# Editing a nanobody against an HPt domain-containing protein

Target, an HPt domain-containing protein from Gammaproteobacteria: MSQTAMDAGAFAEMKELMGSSFIEIITMCLQNLPEQLIQVEAAIKSQDADALFNVAHKMKSSCGSIGAFGLAKKIEVIELIGRDGTTNVSEQAYEELLSSATQVISILTAELATDGT

Starting nanobody: QVQLQESGGGLVAAGGSLRLSCAASGNTRNIVATGWYRQAPGKERELVASILLGGGTDYADSVKGRFTISRDNAKNTVYLAMASLKPEDTAVYYCAAGDLGNFRGIVLSEEQVSYWGQGTQVTVSS

Structure prediction before any mutation:
Amino acid sequence: MSQTAMDAGAFAEMKELMGSSFIEIITMCLQNLPEQLIQVEAAIKSQDADALFNVAHKMKSSCGSIGAFGLAKKIEVIELIGRDGTTNVSEQAYEELLSSATQVISILTAELATDGT
Amino acid sequence: QVQLQESGGGLVAAGGSLRLSCAASGNTRNIVATGWYRQAPGKERELVASILLGGGTDYADSVKGRFTISRDNAKNTVYLAMASLKPEDTAVYYCAAGDLGNFRGIVLSEEQVSYWGQGTQVTVSS
């Protein structure tokens, strides 16, 4: 069973609710998400559990606000590891995070392309 | 540091098929997009196809329906299956990869490429 990174219904609902602000929100998410993933990797490499928790916590909130619930669940795995005081992120968990995040980046970029006409 | 190695190029008659391979080695953990560019003599380099880590694909209009990009994650290898080849497909084909730090979209644009292969020649005779 594949797990979708973005809840299409929630994404559509947020688009309707936010109107013109939606473009600003998804632009911000698209700009921030790659940097936050870099910070996740950096925290793992430096074994900084507090940094890992803090960046994952921010990412989870941002994903939830646009309906990226599948991605948020992958981020929550990382967040809980950091909250427990470790950076013991498995290769599988990291790969699943990147795969899910890439799907969200693709969706947000496609949305901006259709609205940028 | 990531190295990209192309293989599978060569000479083929029009209407024929080839499959290009791009094997990635080194620290490939953060590669999130891989694609193929081509450059024919006297022309600008153009994106042919790209594939994202999550599975999304994109193709140039000129190759849609004829070329298929795919990825074997276990081998860190991306393939370009080329069918119904035309003389206009003659070019040097370059593997390109974008890492997480550079990637900002659904298509692997040149600005987002972190690593290039050395290229492999594809020649389609009429």

The site was a helical surface of the target, with Pro34, Leu37, Ile38 and Glu41 on one stretch and Tyr94 through Thr109 on another. All three of the nanobody's CDR loops reached it. Numbering is sequential along each chain, with no antibody scheme applied.

Every structure and binding effect here was computed, not measured. Each mutant was built on, and compared with, the best design so far, called the parent.

## 1. G105S

Gly105, in the binder's CDR3, only grazed the target's Ile105 and Thr109. Where G105S was made, predicted affinity climbed sharply, and this mutant became the parent.

The serine made no steady target contact. Elsewhere, the backbone of binder Gly54 gained a hydrogen bond to target Thr102 and binder Ile106 packed against target Ile105, while binder Leu100 lost target Leu98. Serine is less flexible than glycine, so it may have helped indirectly by settling the loop.

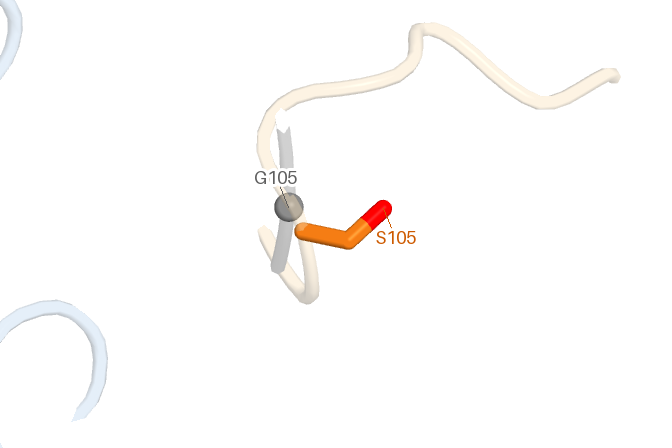
G105S with the old binder overlaid on the new pose, old side chain gray and new orange; target residues are blue in close-ups, but none is near enough here. Each close-up shows one of several predicted models, with close polar atoms joined by dashes; the text follows the consensus of the predictions, so the two can differ.

## 2. N30L

Asn30, in CDR1, hydrogen-bonded to the target's Tyr94. In the N30L variant, predicted recognition of the target was far poorer.

No reliable binding pose emerged. Leucine is close to asparagine in size but has no polar side-chain group, so losing that hydrogen bond probably contributed.

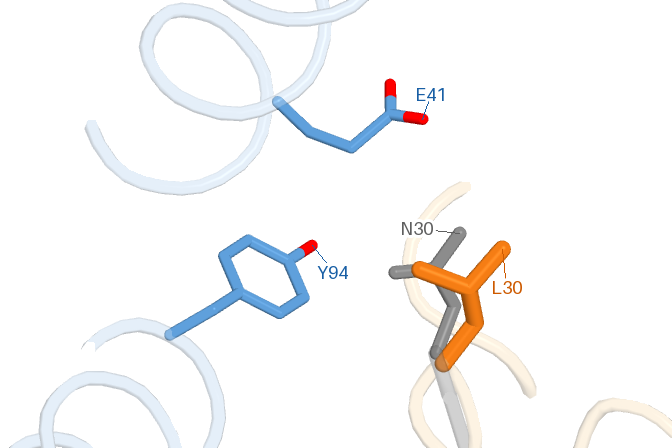
N30L overlaid on the parent's pose, with target Glu41 and Tyr94.

## 3. R29Y

The neighboring CDR1 residue, Arg29, lay against the target's Tyr94. Bottom line on R29Y: much poorer predicted binding.

The complex could not be modelled with confidence. A tyrosine might stack on another tyrosine, but it lacks arginine's charge and flexible reach, either of which may have mattered near the acidic target Glu41.

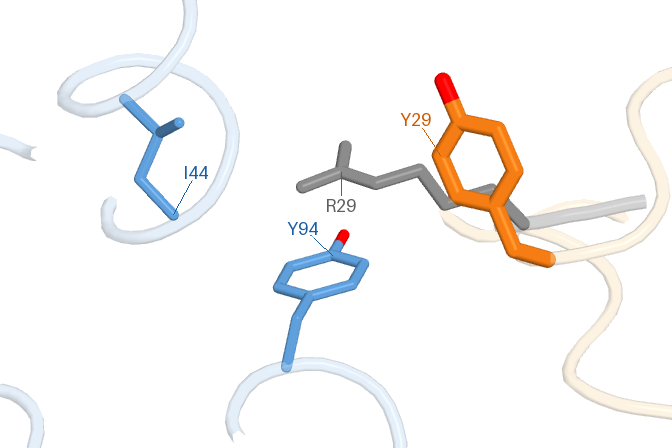
R29Y overlaid on the parent's pose, with target Ile44 and Tyr94.

## 4. L52P + L100P

Leu52 in CDR2 rested on target Thr102, and Leu100 in CDR3 on target Leu37, Ile38 and Glu41. With both changed to proline, computed affinity fell steeply.

There was no dependable pose. Proline offers less hydrophobic reach and constrains the backbone, so both packing and loop shape could have suffered. Neither edit can be blamed alone.

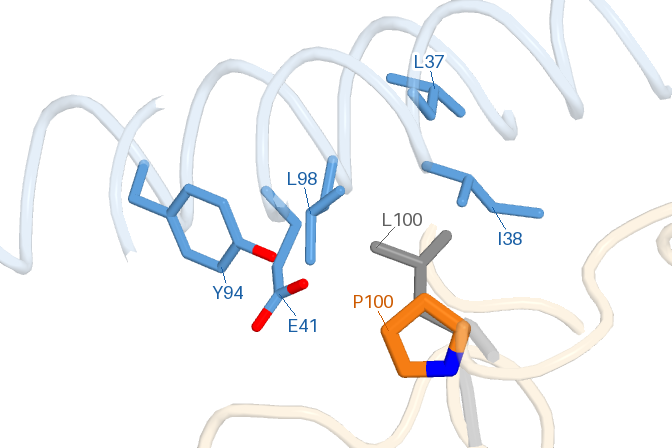
L100P overlaid on the parent's pose, with target Leu37, Ile38, Glu41, Tyr94 and Leu98.

## 5. V32S + I106Q

Val32 in CDR1 brushed target Leu98 and Thr102, while Ile106 in CDR3 packed against target Ile105 and Thr109. In this variant, modelled recognition was far poorer.

Its placement on the target was uncertain. Both edits put polar groups where hydrophobic ones had faced a largely nonpolar surface, a plausible cost, though their shares could not be separated.

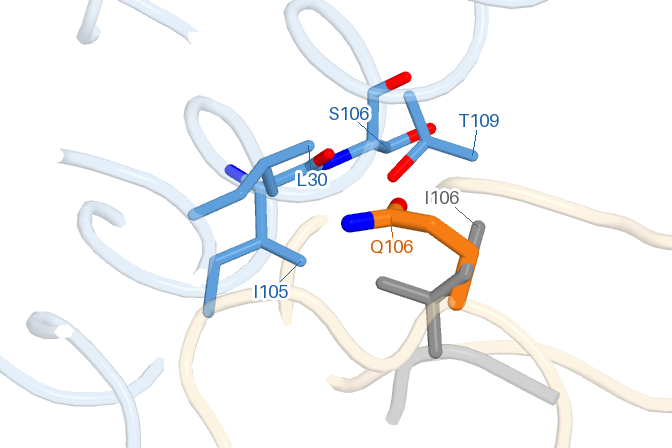
I106Q overlaid on the parent's pose, with target Leu30, Ile105, Ser106 and Thr109.

## 6. N30I

This edit replaced binder Asn30, the hydrogen-bond partner of target Tyr94, with a side chain branched close to the backbone. Bottom line on N30I: much weaker predicted binding.

No trustworthy pose was found. Two differently shaped hydrophobic residues had now fared alike, suggesting that this position needed polarity.

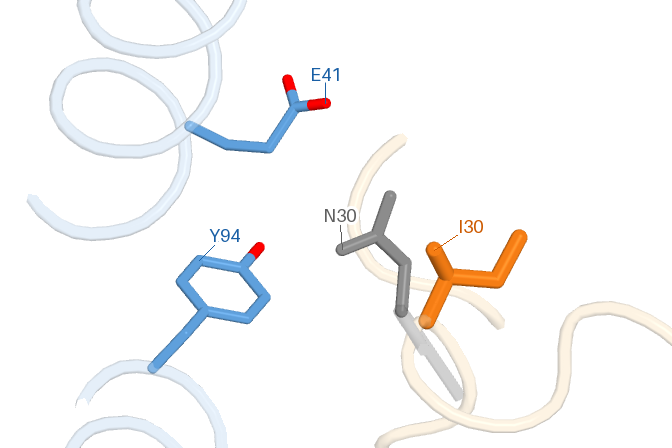
N30I overlaid on the parent's pose, with target Glu41 and Tyr94.

## 7. G56L

Gly56, in CDR2, made only glancing contact with the target's Ser106. Where G56L was made, predicted affinity dropped a long way.

The mutant had no well-defined pose. There may have been no room for a side chain, or the loop may have needed backbone angles that glycine adopts most easily.

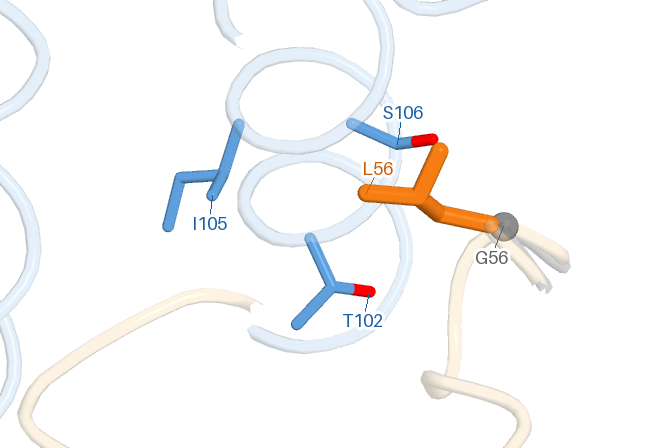
G56L overlaid on the parent's pose, with target Thr102, Ile105 and Ser106.

## 8. F103V

Phe103, in CDR3, packed against the target's Ile105. In the F103V variant, computed recognition was much poorer.

No convincing complex formed in the prediction. Valine is hydrophobic too, but was probably too short to cover the surface the ring had reached.

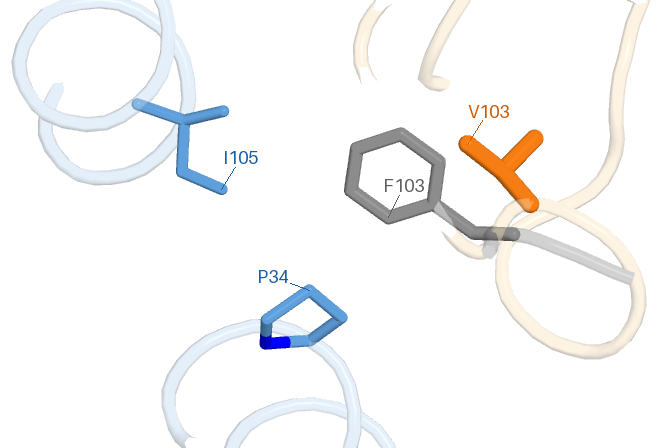
F103V overlaid on the parent's pose, with target Pro34 and Ile105.

## 9. G56R

Here binder Gly56, at the fringe of target Ser106, became a long, charged residue. Bottom line on G56R: far poorer predicted binding.

The pose was again unreliable. Since arginine and leucine both did badly, size or backbone geometry seemed a likelier cause than polarity.

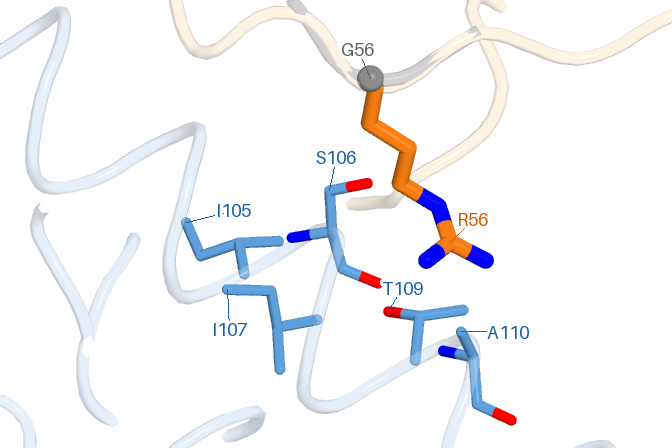
G56R overlaid on the parent's pose, with target Ile105, Ser106, Ile107, Thr109 and Ala110.

## 10. R29F

Binder Arg29, which leaned on target Tyr94, was exchanged for a nonpolar ring. With R29F, modelled affinity fell sharply.

No pose could be assigned with confidence. With or without a hydroxyl, a ring apparently could not replace arginine's long, positive side chain.

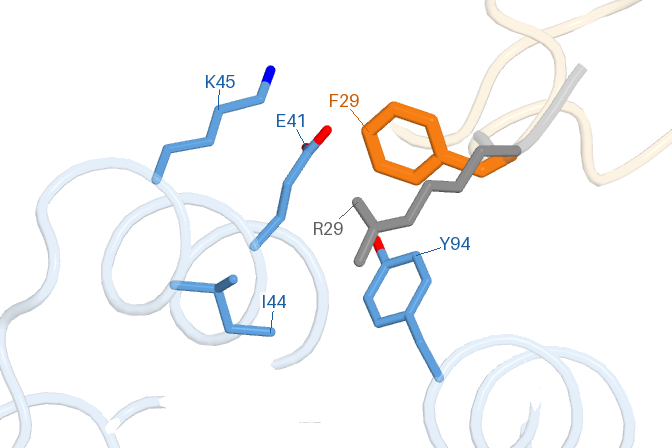
R29F with target Glu41, Ile44, Lys45 and Tyr94.

## 11. I106V

This edit trimmed one carbon from binder Ile106, which sat against target Ile105 and Thr109. In the I106V variant, predicted recognition was better, and it became the parent.

Valine kept the packing on Thr109 but not on Ile105. The contacts do not explain the gain; perhaps a smaller, still hydrophobic residue let CDR3 sit more comfortably.

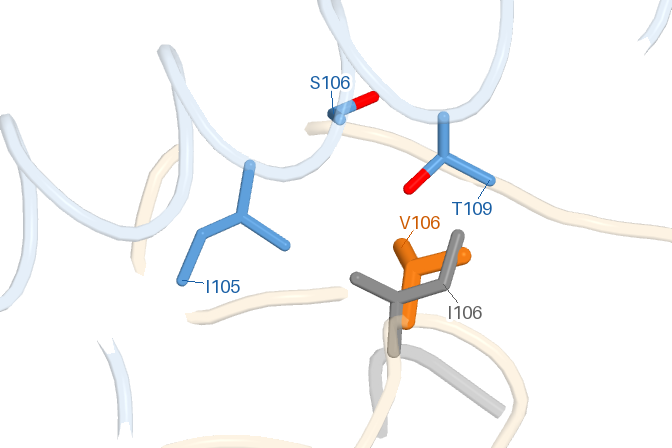
I106V with target Ile105, Ser106 and Thr109.

## 12. A33I + G101Y

Ala33 in CDR1 had no steady target contact, and Gly101 in CDR3 just reached target Ile38. Bottom line on A33I + G101Y: improved predicted binding, and both edits were carried forward.

Ile33 also stayed off the target, whereas Tyr101 packed against Ile38 and Glu41 and hydrogen-bonded to Glu41. Binder Arg29 gained a salt bridge to that glutamate, binder Leu100 lost contact with it, and binder Val106 picked up target Ile105. Tyrosine's ring and hydroxyl suit such a mixed hydrophobic and acidic patch, but the credit belongs to the pair, since neither edit was tested alone.

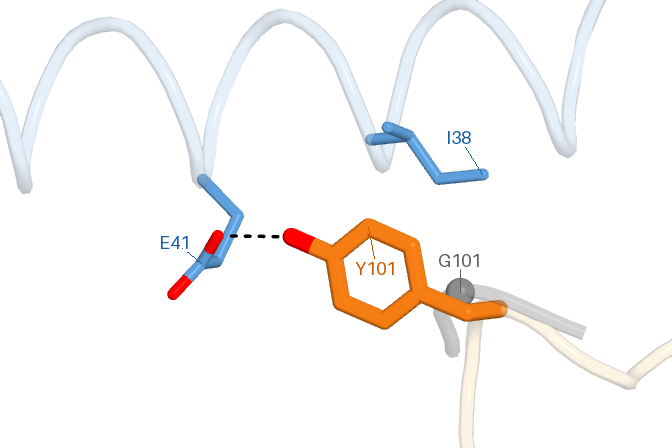
G101Y with target Ile38 and Glu41.

## 13. Y101P

The binder's new Tyr101 covered target Ile38 and Glu41 and hydrogen-bonded to the latter. Where Y101P was made, predicted affinity declined.

Proline only skimmed Ile38 and no longer engaged Glu41. That supports a real role for the tyrosine, although proline's backbone constraint may also have cost something.

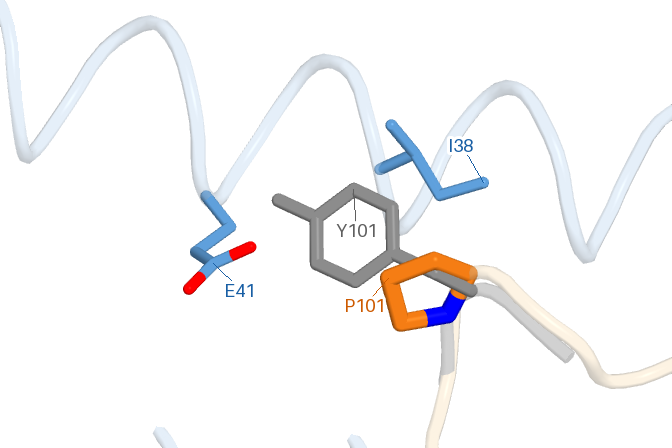
Y101P with target Ile38 and Glu41.

## 14. L52G

This edit removed the side chain of binder Leu52, which packed against target Thr102. In the L52G variant, modelled recognition was far poorer.

Glycine made no steady target contact. Binder Phe103 now touched Thr102 and binder Leu100 regained target Glu41, while binder Val106 lost target Ile105. CDR3 seemed to shift without making up for the missing leucine, whose bulk probably supported this part of the interface.

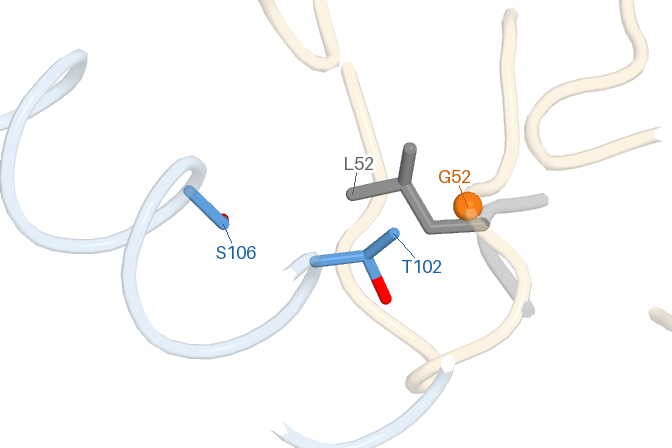
L52G with target Thr102 and Ser106.

## 15. N30H + V32I

In this parent, binder Asn30 packed against target Glu41 and hydrogen-bonded to target Tyr94, while binder Val32 lightly touched target Leu98 and Thr102. Bottom line on N30H + V32I: poorer predicted binding.

His30 packed against and hydrogen-bonded to both Glu41 and Tyr94, and Ile32 packed against Leu98. However, binder Tyr101 lost its hydrogen bond to Glu41. Histidine may have competed for the glutamate, though either edit could be responsible. Added contacts did not guarantee a better design.

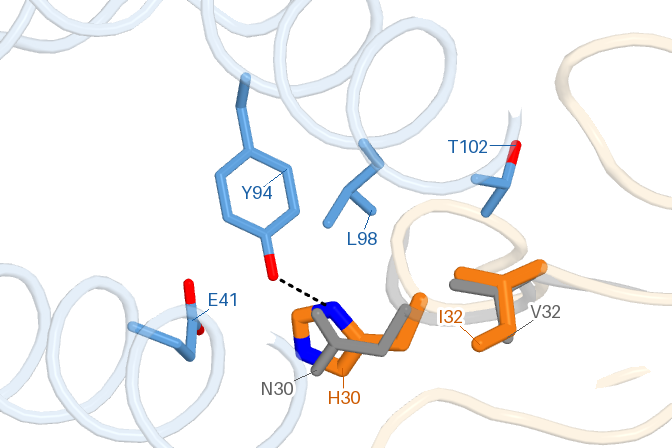
N30H + V32I with target Glu41, Tyr94, Leu98 and Thr102.

## 16. R29G + N30R

Binder Arg29 formed a salt bridge with target Glu41 and lay against target Tyr94, and binder Asn30 touched both, hydrogen-bonding to the tyrosine. With the arginine effectively moved one place along, computed affinity fell steeply.

No credible pose remained. Net charge was unchanged, so exact side-chain placement likely mattered, although the two edits could not be disentangled.

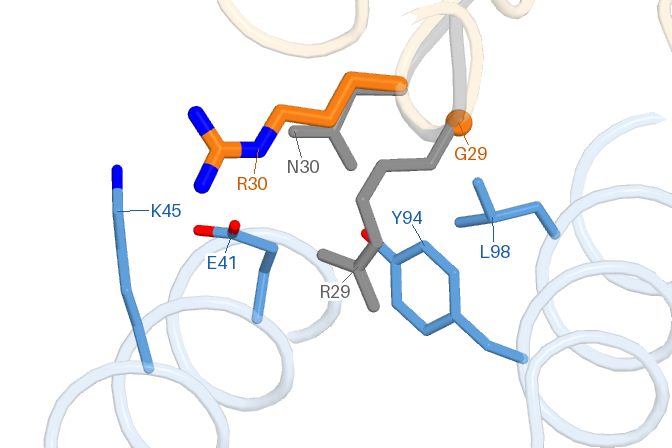
R29G + N30R overlaid on the parent's pose, with target Glu41, Lys45, Tyr94 and Leu98.

## What this target wants from a binder

The best design was mutant 12, carrying A33I + G101Y + G105S + I106V. It had a confidently modelled interface and was predicted to bind far better than the starting nanobody.

Final sequence: QVQLQESGGGLVAAGGSLRLSCAASGNTRNIVITGWYRQAPGKERELVASILLGGGTDYADSVKGRFTISRDNAKNTVYLAMASLKPEDTAVYYCAAGDLYNFRSVVLSEEQVSYWGQGTQVTVSS

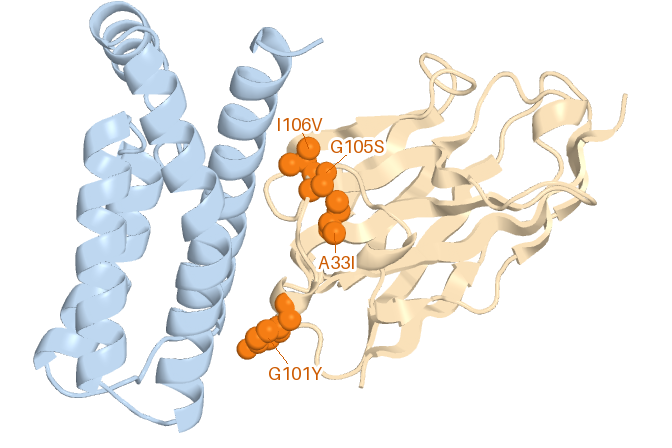
The final complex, with the target pale blue, the binder pale orange and the side chains changed from the start as orange spheres.

Around the target's Glu41 and Tyr94, the predictions favored precisely placed polar groups on the binder: Arg29 for a salt bridge, compact Asn30 for a hydrogen bond, and Tyr101 to bond to Glu41 while covering Ile38.

Elsewhere they favored hydrophobic packing. Binder Leu52 met target Thr102, Leu100 met Leu37 and Ile38, large Phe103 met Ile105, and smaller Val106 met Ile105, Ser106 and Thr109. Binder Leu53, on target Leu98 and Ser99, and Gly54, with its backbone bond to target Thr102, also contributed contacts but were never varied. Serine was strongly preferred to glycine at binder position 105, probably for loop shape.

On the binder, the predictions argued against aromatics at 29, hydrophobic residues at 30, bulk at 56, shrinking 52 or 103, and proline at 101. Prolines at 52 and 100, and polar residues at 32 and 106, were also disfavored, though tested only as pairs.